This site on the AP complex sigma subunit of flowering plants (Mesangiospermae) poses a mixed chemical problem. Its exposed aliphatic and aromatic side chains favor burial, while nearby charges and backbone groups need new partners if they lose their water. All structures and outcomes here are computed, and none has been checked by experiment.

The target sequence is: MIRFILLQNRQGKTRLAKYYVPLEDSEKHKVEYEVHRLVVNRDPKFTNFVEFRTHKVIYRRYAGLFFSICVDITDNELVYLECIHLFVEILDHFFSNVCELDLVFNFHKVYLILDEFILAGELQETSKKAIIERMGELEKLD

The starting design, an 81-residue minibinder with three helices, is: MSKEEILRDIKENREKYLELLDRAEEYLLKRGVSKEVLSNNLSEIRELIERVPSPPFKPPFRILRSLYLFLKSIEREIRAQ

Here is the predicted structure of the unmutated complex.
């Protein structure tokens, strides 16, 4: 089960955060700080997952951002690494080589894309084509 | 749209776009967007709207185009609710 998703820049500014478990705002601040510290300086030779409290964080660096997914310690890391890859591919489709500024100006659309993937912390759709089609239908609203 | 057309549109509609950002913040908060993400992203957008006609501030065309597209997209989404 996915607990939260974070997109953060190298300086630790959170550009996107989605929580699938209830947390108070003060706790969200702590989580975002701690996850950033775990991933930002991690040696690239190490695996792309790390223990975080009683869970684990799967992460990848892309376009100057750190994409982090927190899941149960028993979850399969490869599933969520592929999830990050798929998410990045979809972002590249809509923003043509996505960068941090695209997230600043389009974060509302990025949240819509996330909601096509994940409902209540569970992966729903893993087809790039299906997600792009659904987003295309949503954008036809005048 | 040209860079000049975007700059003029923002200048002529600044107060309406700032009000739109306030409505967008309320809408996105209800959809579960965190306060930190809203603060980080909307403050940068608000600053751009407020500064755009002010020399020496001259943002690149890509940023102006992204700002314009964001404003039109969020306006459409809020109207559709």
């Amino acid at each position: 089960m996915i607990r939260f998703i974070l997109l953060q820049n190298r300086q630790g500014k959170t550009r996107l955060a989605k929580y699938y478990v209830p947390l108070e705002d003060s706790e969200k601040h702590k989580v975002e700080y701690e996850v950033h510290r775990l991933v930002v300086n991690r040696d690239p030779k190490f695996t792309n997952f790390v223990e975080f409290r009683t869970h684990k964080v799967i992460y990848r660096r892309y376009a100057g951002l750190f994409f982090s997914i927190c899941v149960d310690i028993t979850d399969n890391e490869l599933v969520y690494l592929e999830c990050i890859h798929l998410f990045v591919e979809i972002l590249d489709h809509f923003f043509s080589n996505v960068c941090e500024l695209d997230l600043v100006f389009n974060f509302h659309k990025v949240y819509l894309i996330l909601d096509e993937f994940i409902l209540a912390g569970e992966l729903q759709e893993t087809s790039k084509k299906a997600i792009i089609e659904r987003m295309g239908e949503l954008e036809k609203l005048d | 749209m040209s860079k000049e057309e975007i700059l003029r549109d923002i200048k002529e509609n600044r107060e309406k776009y700032l009000e739109l950002l306030d409505r967008a913040e309320e809408y996105l908060l209800k959809r579960g967007v965190s306060k930190e993400v809203l603060s980080n992203n909307l403050s940068e957008i608000r600053e751009l709207i407020e500064r755009v006609p002010s020399p020496p501030f001259k943002p690149p065309f890509r940023i102006l185009r992204s700002l314009y597209l964001f404003l039109k997209s969020i306006e459409r989404e809020i109207r559709a609710q």

Each candidate alters the binder and is built from, and compared with, the best design so far.

The first candidate is p.Asn41Asp, in helix 2. Asn41 hydrogen-bonds to target Arg15, including its backbone, and rests against Val104 and Phe107. The binder is predicted to be looser than the starting design. No reliable pose emerges. Aspartate cannot donate a side-chain hydrogen bond and may bring charge too close to hydrophobic groups.

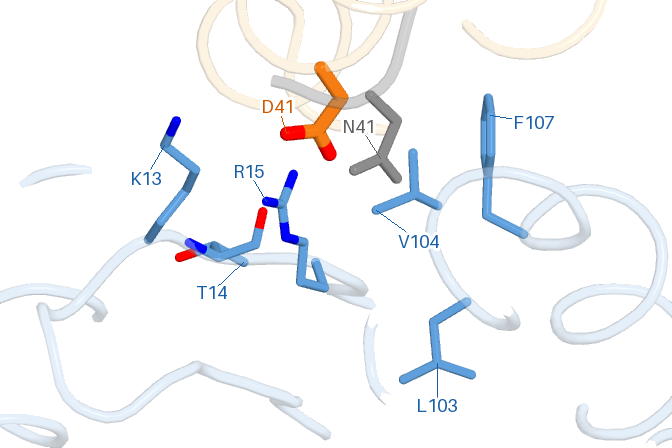
Change p.Asn41Asp overlaid on the earlier pose near target Arg15, Val104 and Phe107, with the old side chain gray, the new one orange and target residues blue. Here and below, any dashes link polar atoms that lie close in one sampled model; the discussion ignores those that don't recur across predictions.

In helix 3, p.Phe70Ile replaces a ring lying against target Phe105 and His108. This change is predicted to disfavor binding. The model cannot place the binder with confidence, perhaps because isoleucine lacks the reach and flat face of the ring.

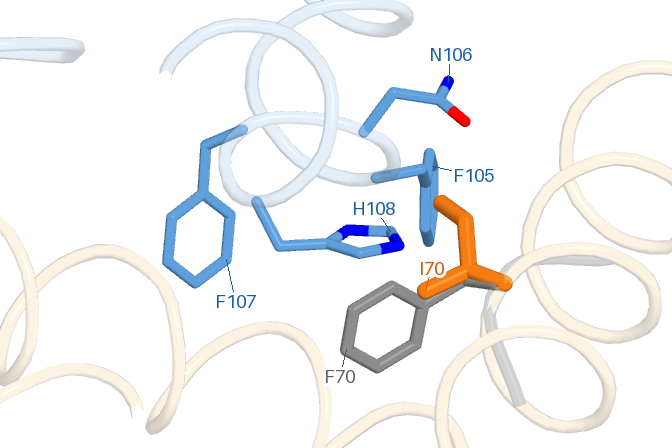
Change p.Phe70Ile overlaid on the earlier pose near target Phe105 and His108.

Next, p.Asn41Pro comes with p.Ile63Leu. Asn41 bonds to target Arg15, and Ile63, in helix 3, touches Leu101 and Phe105. Predicted binding is impaired, and the pose is uncertain. Proline removes the amide and can distort a helix, making it the likelier cause, though neither change is tested alone.

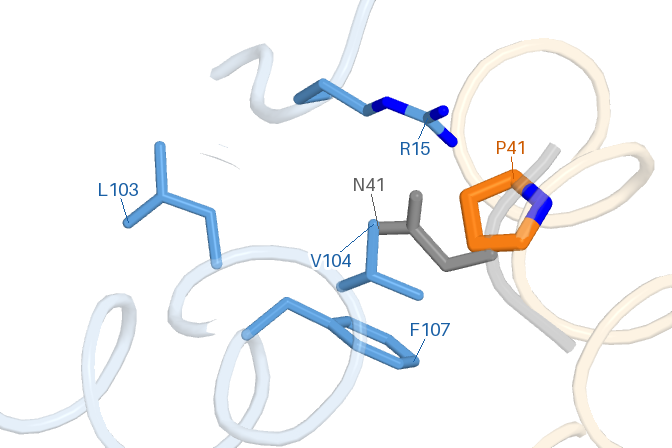
Change p.Asn41Pro overlaid on the earlier pose near target Arg15, Val104 and Phe107.

The change p.Glu44Tyr removes helix 2's salt bridges to target Lys13 and Arg15. The expectation is that binding stays about the same. Tyr44 lies against target Leu101, Val104 and Phe105, while binder Arg76 loses touch with Asp142. New hydrophobic contact seems to offset the lost charge pairs, and Glu44 stays.

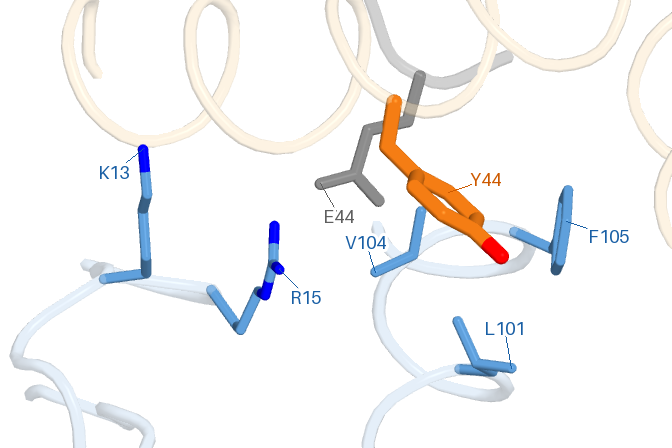
Change p.Glu44Tyr with target Lys13, Arg15, Leu101, Val104 and Phe105.

With p.Arg76Asn, helix 3 gives up an arginine that leans on target Asp142. Predicted affinity is on par with the best design so far. Asn76 finds no lasting partner, and binder Glu36 loses its hydrogen bond to target His29. These contacts appear to matter little, and the change is not kept.

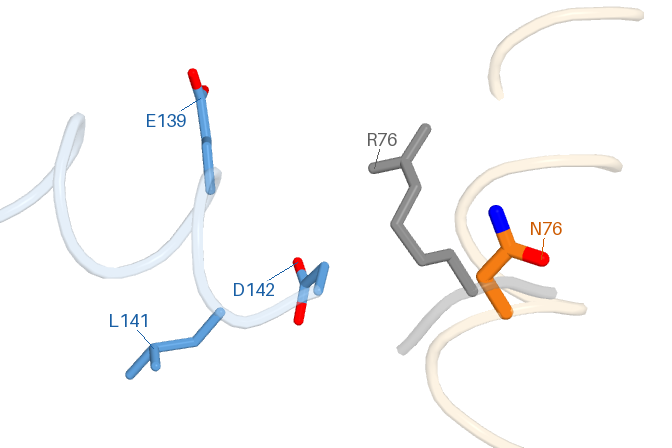
Change p.Arg76Asn with target Glu139, Leu141 and Asp142.

Two changes in helix 3 follow, p.Arg62Tyr and p.Ile74Thr. Arg62 has no steady partner, while Ile74 touches target His108. The pair is computed to disfavor binding and gives no dependable pose. Losing either a positive charge near target Asp102 or hydrophobic cover on His108 could be responsible.

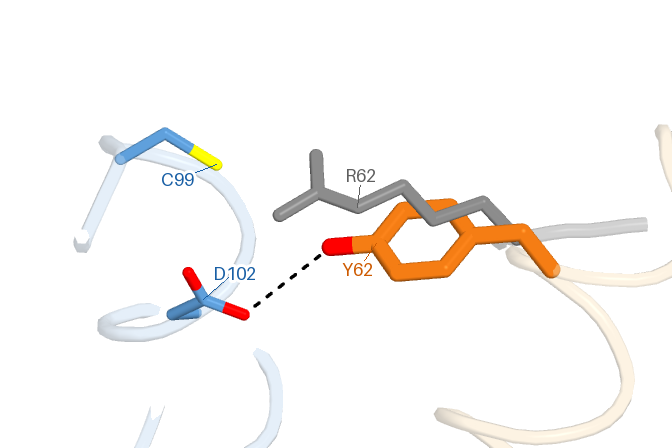
Change p.Arg62Tyr with target Cys99 and Asp102.

The next candidate combines p.Glu25Tyr in helix 1 with p.Ser66Gln in helix 3. Glu25 makes no lasting target contact, and Ser66 touches Phe105. Predicted binding is improved, and both changes are carried forward. Gln66 keeps the Phe105 contact and hydrogen-bonds to target Asp102, while binder Val37 gains Phe107. Glutamine's longer reach is a plausible explanation, but Tyr25, though still without a partner, may contribute indirectly.

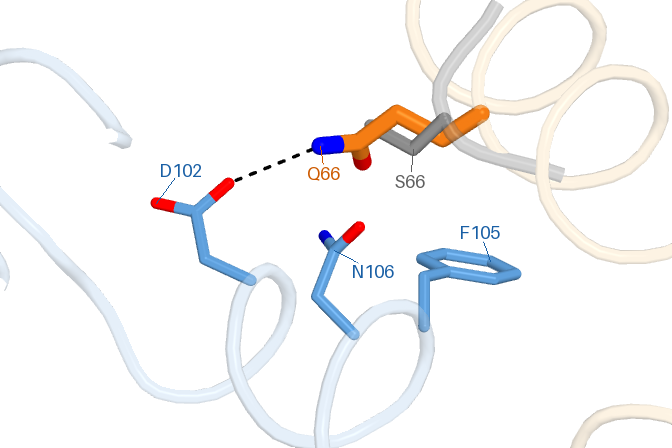
Change p.Ser66Gln with target Asp102, Phe105 and Asn106.

In helix 2, p.Leu38Val and p.Asn41Ile alter two residues that touch target Phe107, one of them also bonded to Arg15. The prediction is much weaker binding, with no trustworthy pose. Isoleucine cannot replace the amide's hydrogen bonds, valine is shorter than leucine, and both branch near the backbone, which suits helices less well.

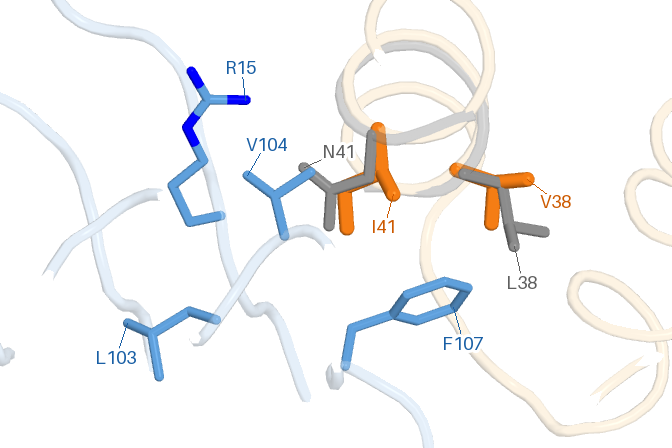
Changes p.Asn41Ile and p.Leu38Val with target Arg15, Val104 and Phe107.

The change p.Phe70Ile returns in the updated design, where the ring touches target His108. The binder is predicted to be far looser than the best design so far, and its placement is unresolved. The same change in two backgrounds suggests that hydrophobicity alone is not enough here.

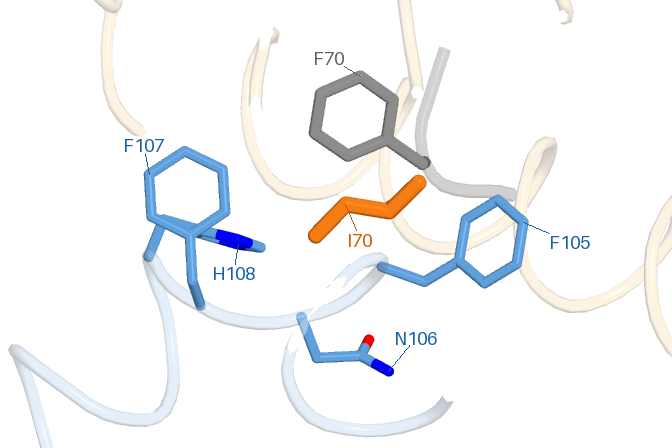
Change p.Phe70Ile with target Phe105, Phe107 and His108.

Four changes arrive together: p.Lys35Tyr, p.Ile45Asp, p.Gln66Trp and p.Leu67Tyr. Lys35 forms a salt bridge with target Asp25, Ile45 covers Val104 and Phe105, Gln66 bonds to Asp102, and both Gln66 and Leu67 touch Phe105. The set is predicted to disfavor binding strongly, and no clear pose forms. Buried charge, crowding and lost polar contacts are all possible causes.

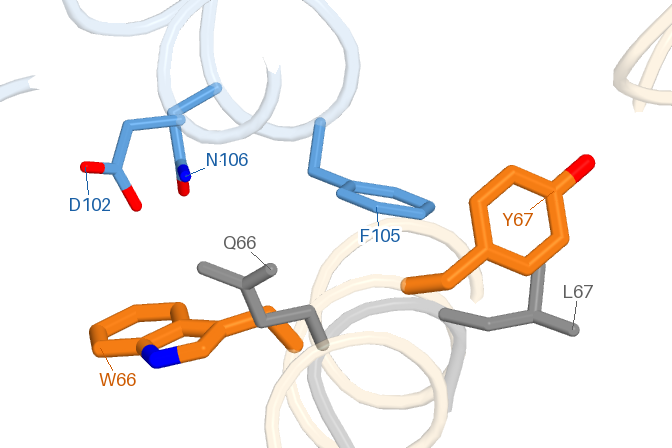
Changes p.Gln66Trp and p.Leu67Tyr overlaid on the earlier pose near target Asp102 and Phe105.

In helix 1, p.Leu28Trp enlarges a side chain resting on target Phe107. Predicted binding is greatly improved, and the change is kept. Trp28 spans both Phe107 and His108, and the backbone of binder Ser34 gains a hydrogen bond to Tyr111. The broad indole probably covers this aromatic surface better, outweighing the contacts that binder Val37, Asn41 and Phe70 lose with Ala17, the Arg15 backbone and His108, respectively.

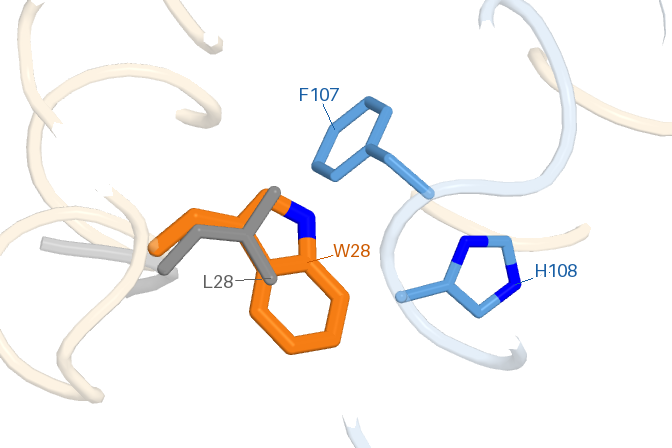
Change p.Leu28Trp with target Phe107 and His108.

The pair p.Val37Ile and p.Asn41Met follows. Val37 lies along target Thr14, Arg15 and Leu16, while Asn41 bonds to Arg15 and touches Val104 and Phe107. The forecast is much weaker binding, without a credible pose. The missing amide fits the earlier results at position 41, although extra bulk at 37 may also interfere.

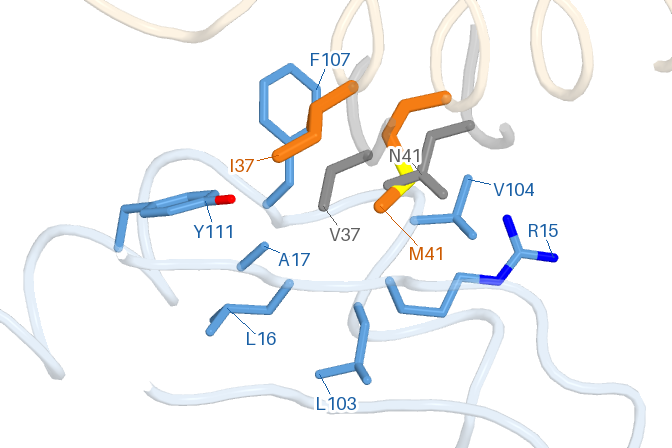
Changes p.Val37Ile and p.Asn41Met with target Arg15, Leu16, Val104 and Phe107.

With p.Ile63Glu, a charged residue replaces one that now touches only target Leu101. The binder is predicted to be tighter, and becomes the best design so far. Glu63 contacts Leu101 and Phe105, binder Gln66 gains Leu101, and Asn41 bonds to the backbone of target Leu103 and Val104. No salt bridge to the target explains the gain, so the binder may simply sit better.

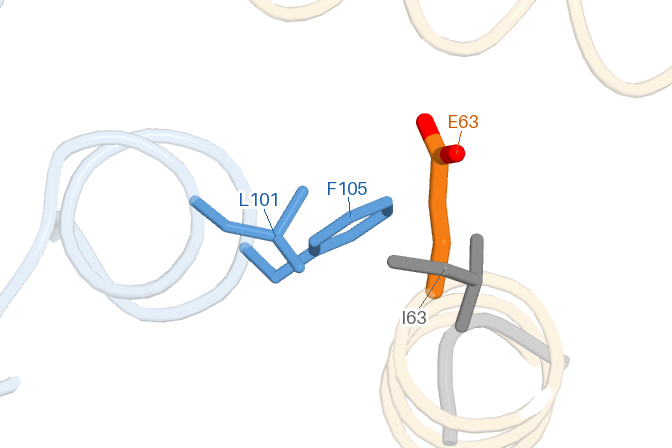
Change p.Ile63Glu with target Leu101 and Phe105.

In the loop before helix 2, p.Val33Ile extends a residue touching target Phe107 and Tyr111. Its predicted influence on binding is neutral. Ile33 also reaches His108, but one extra carbon apparently adds little, and Val33 stays.

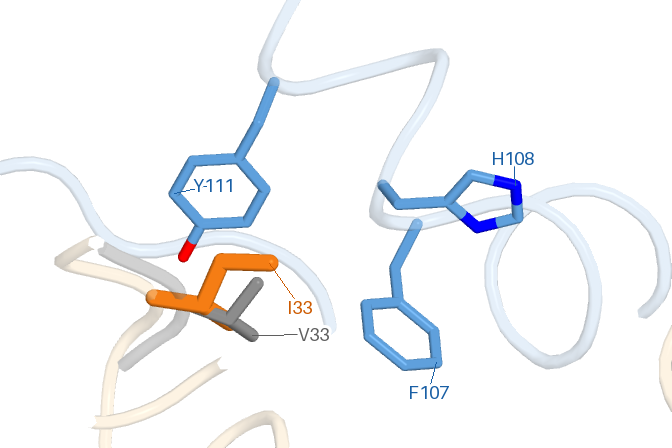
Change p.Val33Ile with target Phe107, His108 and Tyr111.

Next come p.Leu67Ile and p.Phe70Ile. Both original residues touch target Phe105, and Phe70 now also meets Phe107. Predicted binding is severely impaired, with no settled pose. Losing the ring could account for this alone, so the effect of Ile67 remains unknown.

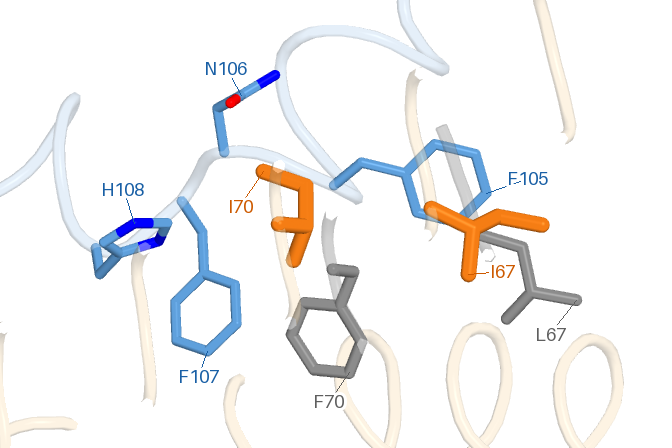
Changes p.Phe70Ile and p.Leu67Ile with target Phe105, Phe107 and His108.

Another candidate joins p.Trp28Ser, p.Lys35His, p.Asn40Tyr and p.Ile45Trp. Trp28 covers target Phe107 and His108, Lys35 pairs with Asp25, Asn40 bonds to the Thr14 backbone, and Ile45 meets Val104 and Phe105. Binding is expected to weaken sharply, and the model finds no convincing pose. Removing the indole is probably costly, but the other changes could also contribute.

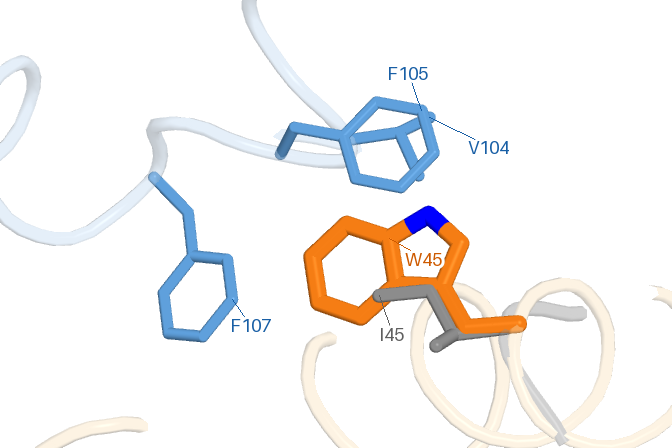
Change p.Ile45Trp overlaid on the earlier pose near target Val104, Phe105 and Phe107.

The set p.Asn41Tyr, p.Glu44Gln, p.Gln66Met and p.Leu67Trp spans two helices. It replaces Asn41's bonds to target Arg15, Leu103 and Val104, Glu44's salt bridges, Gln66's bond to Asp102 and Leu67's contact with Phe105. The binder is predicted to be looser, and it adopts a different pose. Tyr41 meets target Asn48 and Leu81, Met66 lies on Phe49, Val50 and Glu51, Trp67 touches Thr47 and Phe49, and Gln44 has no steady partner. The altered face probably no longer fits the original site.

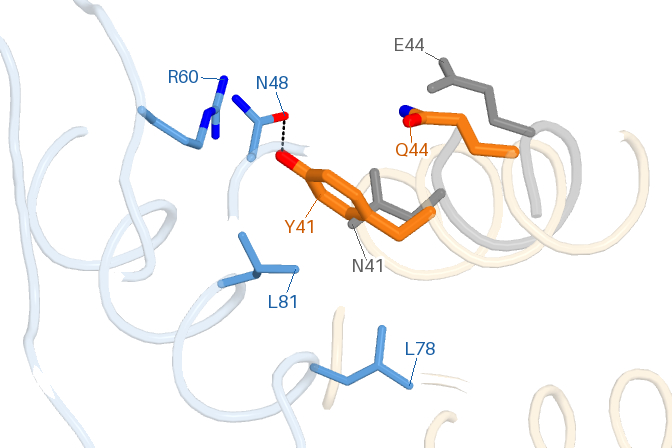
Changes p.Asn41Tyr and p.Glu44Gln near target Asn48 and Leu81, with the old binder overlaid on the new pose.

The changes p.Ser34Pro, p.Glu36Ser, p.Glu44Tyr and p.Ser73Phe are made together. Ser34, in the loop, contacts target Ala17 and Tyr111. Glu36 touches Thr14 and bonds to His29 but sits near the like-charged Glu32. Glu44 pairs with Lys13 and Arg15, and Ser73 has no lasting partner. The combination is predicted to favor binding and is kept. Pro34 rests on target Ala17 and Tyr19, Ser36 hydrogen-bonds to Glu32, Tyr44 meets Leu101, and Phe73 lies against His108. Binder Asn40 and Asn41 gain backbone-mediated bonds with Arg15, while a few other contacts lapse. Relieved repulsion and added hydrophobic cover may both help, but no single change can take the credit, and Tyr44 alone was neutral earlier.

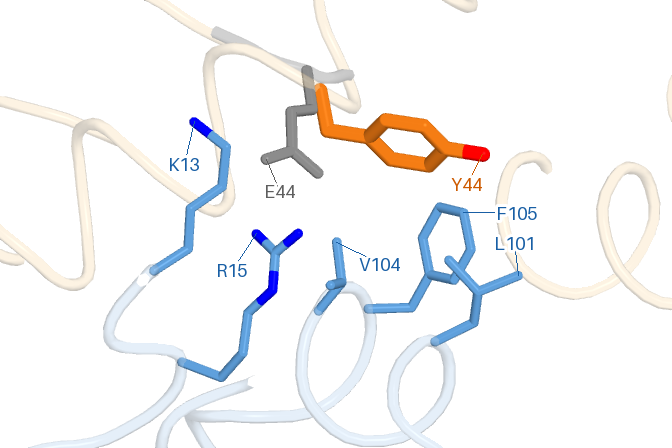
Change p.Glu44Tyr with target Lys13, Arg15, Leu101, Val104 and Phe105.

This candidate is the best overall, with a confidently modelled interface and predicted binding far better than at the start. It carries p.Glu25Tyr, p.Leu28Trp, p.Ser34Pro, p.Glu36Ser, p.Glu44Tyr, p.Ile63Glu, p.Ser66Gln and p.Ser73Phe.

Its sequence is: MSKEEILRDIKENREKYLELLDRAYEYWLKRGVPKSVLSNNLSYIRELIERVPSPPFKPPFRELRQLYLFLKFIEREIRAQ

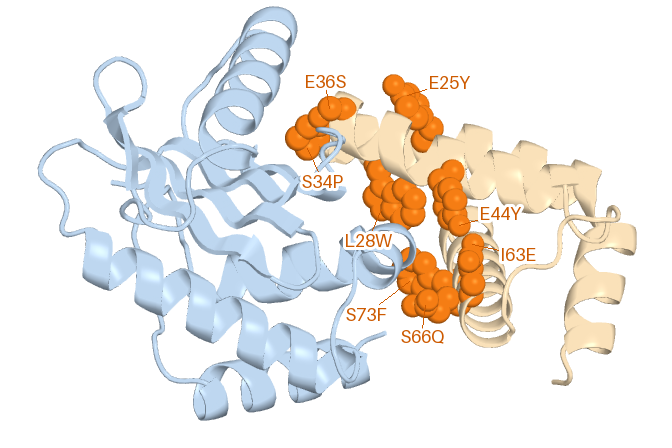
The final complex, with the target pale blue, the binder pale orange and side chains that differ from the start as orange spheres.

The predictions favor broad hydrophobic cover over target Val104, Phe105, Phe107 and His108. On the binder, that means tryptophan at 28, the clearest single gain, and phenylalanine at 70, supported by aliphatic residues at 38, 42, 45, 48 and 67. They also favor asparagine at 41, whose small neutral amide bonds to target Arg15 beside the hydrophobic patch, and glutamate over isoleucine at 63.

Around this core, the preferred design places Gln66 and Arg62 against target Asp102, Lys35 against Asp25, Ser36 against Glu32, Pro34 against Ala17 and Tyr19, and Phe73 against His108, although none is tested alone. Positions 33, 44 and 76 tolerate the alternatives tried. The predictions argue against replacing Asn41 or putting isoleucine at 70 and, less directly, against charge at 45 or bulky rings at 45, 66 and 67.